Q: An arginine near the end of a helix, its long charged side chain next to a greasy isoleucine, marks this site on an RNA polymerase sigma-70 region 4 domain-containing protein from the Patescibacteria group. The binder is a nanobody, numbered sequentially along its chain.

Target: MSSKANKTVGYLLSLIKSSDKLNAREKDILTGRIKGETLKKIGKRYEVTAERIRQKEEEAILKLKKNIYQLILFSKLDNKINK

Starting nanobody: QVQLVESGGGLVQAGDSLRLSCAASGRTFLINAIAWFRQAPGKEREFVAAIKWLGSSTYYADSVRGRFTISKDNAKNTVNLRMNSLKSEDTAIYYCAAQSILQLVVSPDPEEYDYWGQGTQVTVSS

Backbone model:
Amino acid sequence: MSSKANKTVGYLLSLIKSSDKLNAREKDILTGRIKGETLKKIGKRYEVTAERIRQKEEEAILKLKKNIYQLILFSKLDNKINK
Amino acid sequence: QVQLVESGGGLVQAGDSLRLSCAASGRTFLINAIAWFRQAPGKEREFVAAIKWLGSSTYYADSVRGRFTISKDNAKNTVNLRMNSLKSEDTAIYYCAAQSILQLVVSPDPEEYDYWGQGTQVTVSS
Repeated sequence: MSSKANKTVGYLLSLIKSSDKLNAREKDILTGRIKGETLKKIGKRYEVTAERIRQKEEEAILKLKKNIYQLILFSKLDNKINK
Repeated sequence: QVQLVESGGGLVQAGDSLRLSCAASGRTFLINAIAWFRQAPGKEREFVAAIKWLGSSTYYADSVRGRFTISKDNAKNTVNLRMNSLKSEDTAIYYCAAQSILQLVVSPDPEEYDYWGQGTQVTVSS
């Protein structure tokens, strides 16, 4: 992962951690997803379905939509696939 | 919630062209990339092509580079796959899939895609 990708991940994690719009569970879900956890794994942790976690993730992203979008738009991440 | 619906599959002869479409609806702000995958009988799903939802970056599997073109129409929220010079080896069910905006990096791994369409059959006869 390039140093730019690491900075973008770091900024996104910091944004989530510092948010006063998200509760602790919402922060845990988003953080886990950014770090590569599957919806199924998170669901097992909370004893709910992967679909329930997807719904919760969606609700949490909506609360931070503008800030997440700005970070994504300005990032230039290398891909796992050649262009 | 994101919904994806494929269309445009069919039966064609080798050398023909075909255009697949993927209509995205719902909360499309959740999408990082839309990709096409294909699955031939008895084989695993194979990455074909992807396009970033924001911006215009495109990505192709080596087996289709130069023959297939992925594009999008932002006004219609559709992603299109133009398939030229079709071969019998291209016969498969073609799926469009969407990757979560939190996953940041476009991937060829189907397990990194959270939303899937129903698939559309493409059959290339010799």

What kind of evidence is there?

A: Structures and outcomes alike are computed, with nothing measured in an assay. Each design is compared with the incumbent, the best so far.

Q: Is the nanobody with L102H and E112D, both in CDR3, a weaker or stronger partner?

A: Weaker, by prediction. Neither it nor the starting nanobody settles into a reliable pose, so contacts cannot say why.

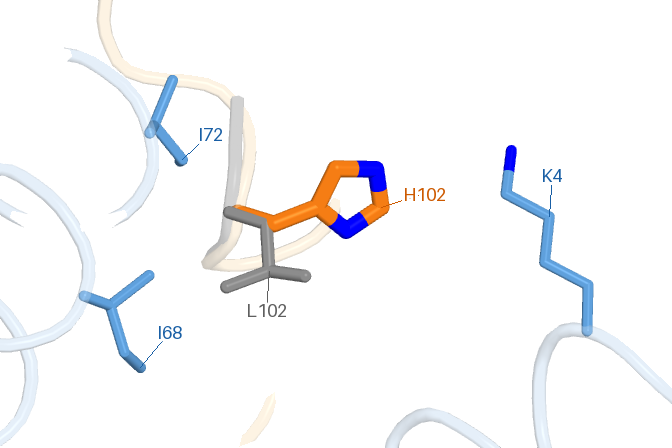
L102H near target K4, I68 and I72, with the old binder laid onto the new pose; old side chains are gray, new ones orange and target residues blue. Dashes in these pictures mark polar contacts in a single prediction; the text follows the consensus of the predictions, so the two can differ.

Q: Do F29Q and L30F in CDR1 leave binding unchanged?

A: No, predicted binding goes down. The aromatic ring moves along one position and a polar amide replaces it, but the placement remains too uncertain to interpret.

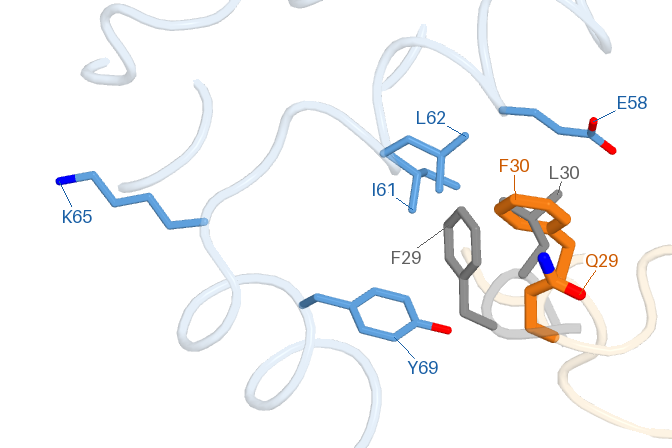
F29Q and L30F with target E58, I61, L62, K65 and Y69.

Q: Any binding penalty from P108Y in CDR3?

A: Yes, a predicted penalty. Replacing proline loosens a backbone constraint, though there is no dependable pose to link that to the result.

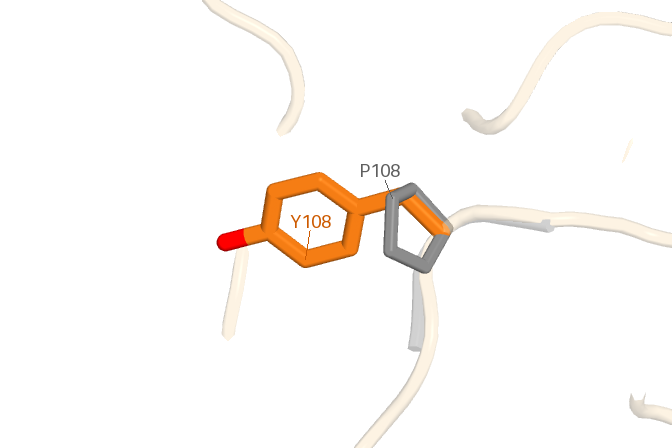
P108Y, with the old binder laid onto the new pose and no target residue close enough to draw.

Q: Do L54D in CDR2 and V105Y in CDR3 make a weaker or stronger partner?

A: Weaker, the prediction suggests. With the docking unresolved, neither the added charge nor the larger ring can be blamed, and the starting nanobody remains the incumbent.

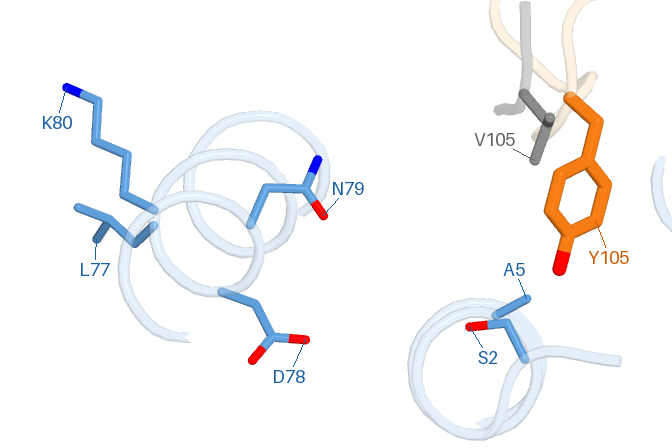
V105Y with target S2, A5, L77, D78, N79 and K80.

Q: Does E112Q in CDR3 leave binding unchanged?

A: No, predicted binding rises sharply. A credible pose emerges, with Q112 hydrogen bonding to the backbone of G36 in a target loop. Glutamine keeps glutamate's reach, sheds its charge and can donate a hydrogen bond, which plausibly suits a backbone carbonyl. This design becomes the incumbent.

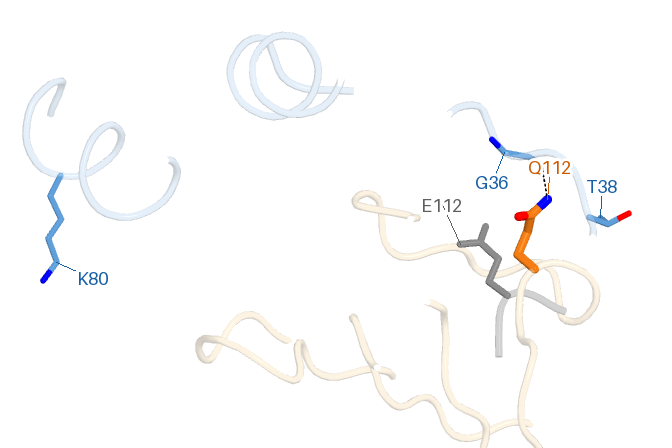
E112Q with target G36, T38 and K80.

Q: Any penalty from Q112S?

A: Yes, a modelled one. The bond to target G36 disappears and serine finds no lasting contact. It is also neutral and polar, so glutamine's length seems to matter.

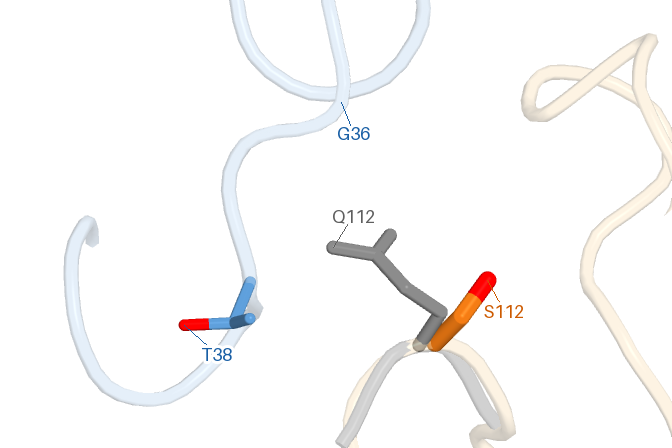
Q112S with target G36 and T38.

Q: Is the S100T variant, in CDR3, weaker or stronger?

A: Weaker, as modelled. Threonine keeps serine's hydrogen bond to target E57. Binder L102 gains contact with target L12 and binder Y115 bonds to target E58, but binder Q103 stops resting against target R33. The extra methyl may shift the loop, though these mixed changes give no clear explanation.

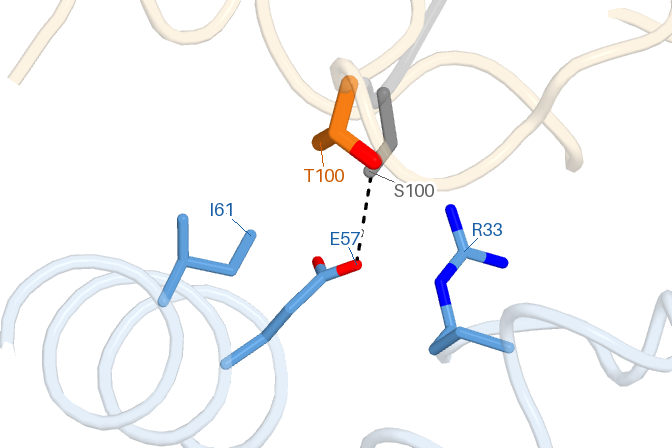
S100T with target R33, E57 and I61.

Q: Does F29L in CDR1 leave binding unchanged?

A: No, computed binding goes down. Phenylalanine lies against target L62 and K65, whereas leucine reaches only K65. Binder Q103 also loses its packing against target R33. The broad ring probably covers this helix face better.

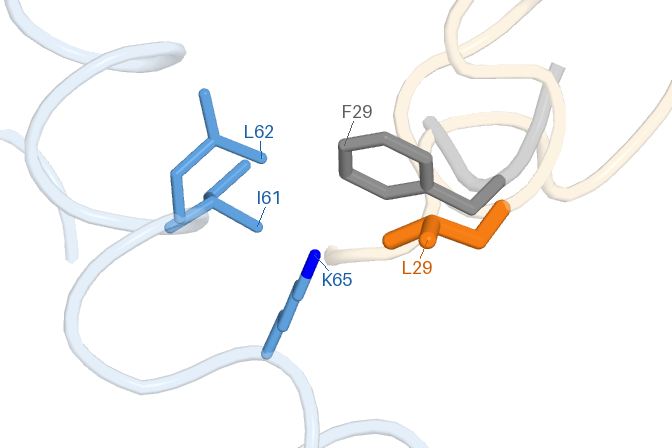
F29L with target I61, L62 and K65.

Q: Any penalty from L102H on its own?

A: Yes, a large one is predicted. Leucine nestles against target L30, I34, E57 and I61, and with histidine the pose becomes unreliable. A polar ring is probably unwelcome in this mostly greasy pocket.

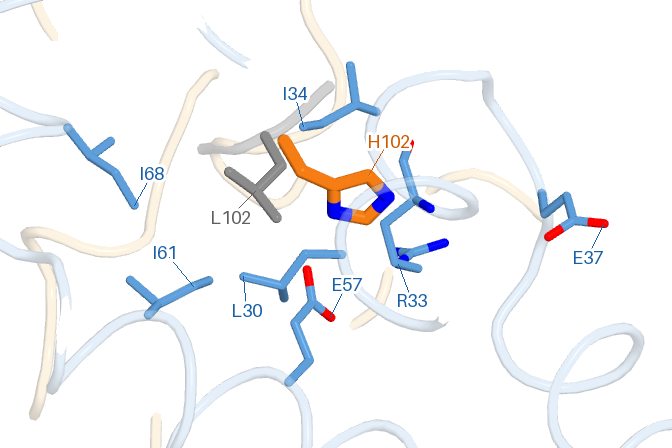
L102H, laid onto the earlier design's pose, with target L30, R33, I34, E37, E57, I61 and I68.

Q: Is the L102P variant weaker or stronger?

A: Much weaker, by prediction. Proline still touches target L30, E57 and I61, but trades I34 for R33. Binder S100 loses its bond to target E57, although binder L54 picks up target I72. A short, rigid residue likely underfills the pocket and distorts the loop.

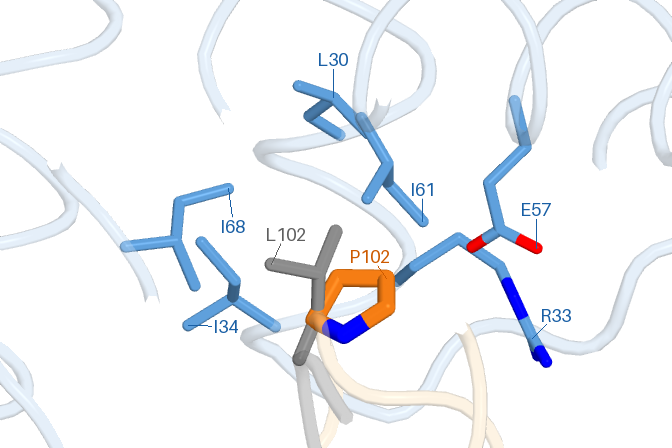
L102P with target L30, R33, I34, E57, I61 and I68.

Q: Do L102F and L104Q in CDR3 leave binding unchanged?

A: No, predicted binding goes up greatly. F102 keeps target L30, I34 and I61, gives up E57, and extends to L12, I16 and I68. Q104 retains leucine's contacts with target T8 and V9 but not L12. Elsewhere, binder L54 meets target I72, binder E111 meets target T38, and binder Y115 bonds to target E58.

A large nonpolar ring filling the pocket is an appealing explanation, but neither substitution is isolated. Both join E112Q in the new incumbent.

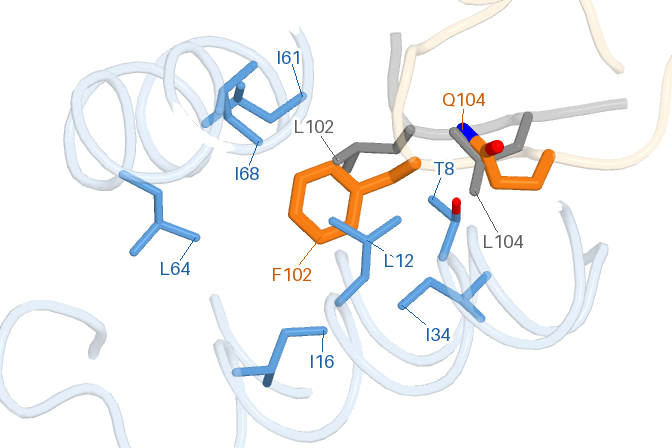
L102F and L104Q with target T8, L12, I16, I34, I61, L64 and I68.

Q: Any penalty from D114N in CDR3?

A: None; the prediction is a bonus. Aspartate forms a salt bridge with target R33 but sits close to the like-charged E57. Asparagine hydrogen bonds to both and still packs against target R54. Binder Q112 also gains a bond from its backbone to target R33 and contact with T38. Relieving the repulsion apparently outweighs losing the salt bridge, and N114 is carried forward.

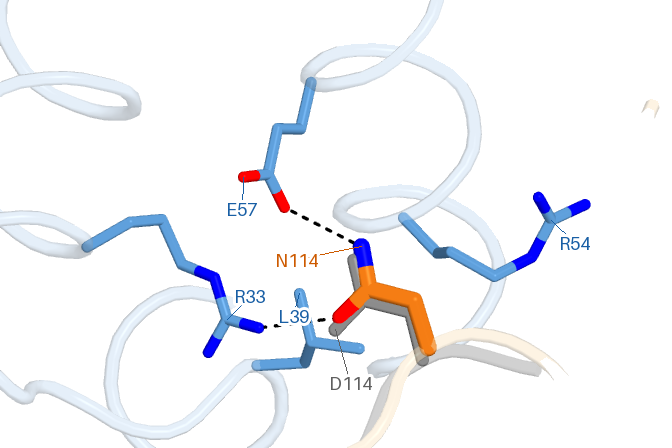
D114N with target R33, L39, R54 and E57.

Q: Is the R27W variant, in CDR1, weaker or stronger?

A: Apparently neither, as computed. Arginine makes a salt bridge with target E58 and touches L62, while tryptophan lies against both. The added packing may offset the lost charge pair. The incumbent keeps R27.

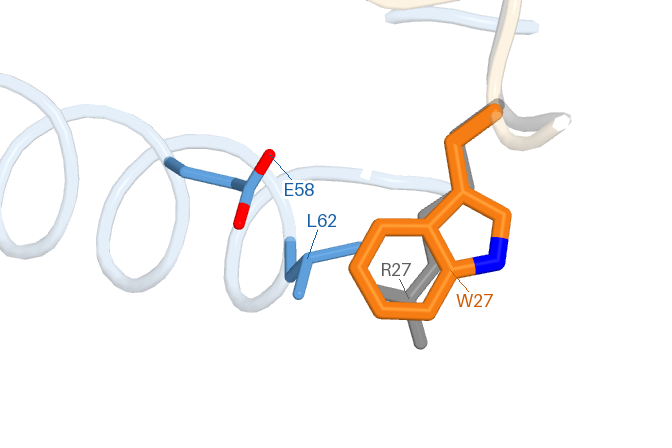
R27W with target E58 and L62.

Q: Does L54Q in CDR2 leave binding unchanged?

A: Yes, essentially unchanged in the prediction. Leucine touches target I72 and S75, and glutamine keeps only I72. This spot seems to tolerate a neutral polar side chain, but L54 stays.

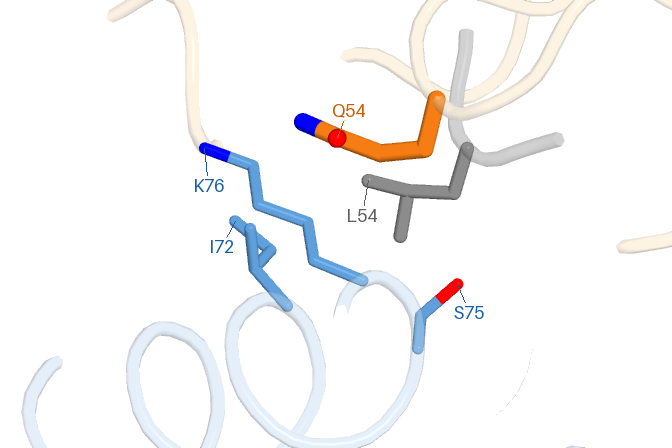
L54Q with target I72, S75 and K76.

Q: Any penalty from I101W with F102M in CDR3?

A: Yes, a large predicted penalty. Isoleucine rests on target I61, whereas tryptophan lies against L12, I68, L71 and I72. Methionine keeps target L30, I34 and I61, but loses L12, I16, I68 and the backbone hydrogen bond that F102 makes with I34 in the incumbent. Binder V105 gains target M1, and binder Q112 leaves target T38. Tryptophan may displace the loop, or methionine may fill the pocket poorly; the effects cannot be separated.

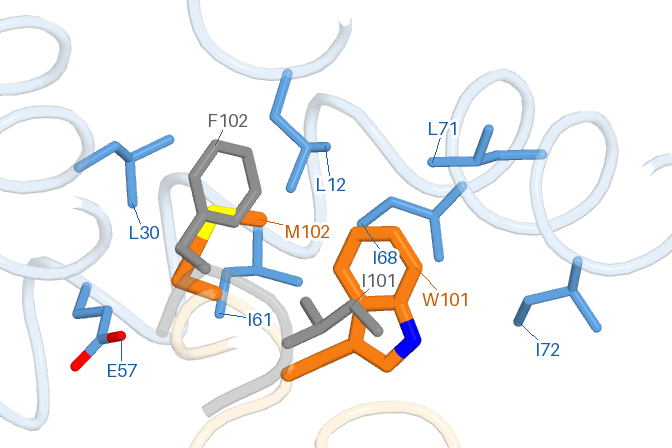
I101W and F102M with target L12, L30, E57, I61, I68, L71 and I72.

Q: Do L30M in CDR1 and I101W make a weaker or stronger partner?

A: Much weaker, in the model. Methionine adds target L62 to leucine's contacts with E58 and I61. Tryptophan again leaves target I61 for L12, I68, L71 and I72, and binder R27 loses its salt bridge to target E58. Appearing in both of these pairs makes I101W the likely culprit, though it is never tried alone. Touching more residues need not mean fitting better.

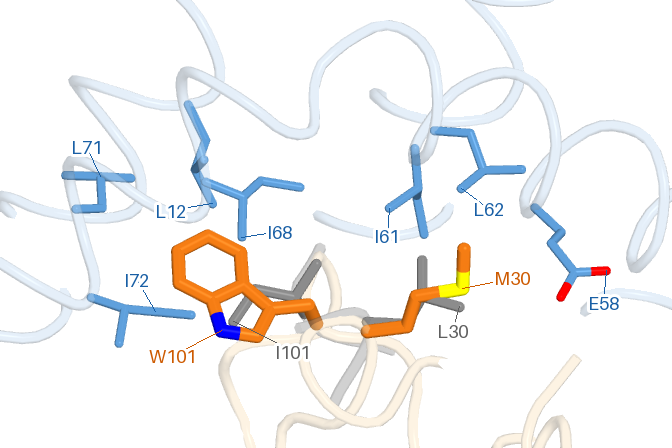
L30M and I101W with target L12, E58, I61, L62, I68, L71 and I72.

Q: Which design is best overall?

A: The one carrying L102F, L104Q, E112Q and D114N. It is predicted to bind far better than the starting nanobody, with a confidently modelled interface.

Final nanobody: QVQLVESGGGLVQAGDSLRLSCAASGRTFLINAIAWFRQAPGKEREFVAAIKWLGSSTYYADSVRGRFTISKDNAKNTVNLRMNSLKSEDTAIYYCAAQSIFQQVVSPDPEQYNYWGQGTQVTVSS

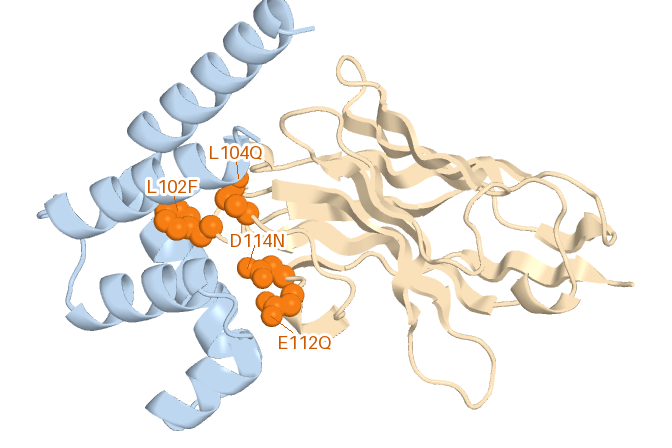
The final complex, with the target pale blue, the binder pale orange and side chains that differ from the start as orange spheres.

Q: What does this target want from a binder?

A: The predictions favor a CDR3 that combines a hydrophobic anchor with neutral hydrogen bonding. Binder F102, introduced together with Q104, fills the pocket lined by target L12, I16, L30, I34, I61 and I68. Binder Q112 reaches the backbone of target G36, N114 bridges the oppositely charged target R33 and E57, and a small serine at binder position 100 also bonds to E57. In CDR1, phenylalanine at 29 is preferred to leucine against target L62 and K65. Binder positions 27 and 54 appear more forgiving.

The predictions argue against histidine or proline at binder position 102, acidic side chains at 112 and 114, a short serine at 112, threonine at 100 and, probably, bulky tryptophan at 101.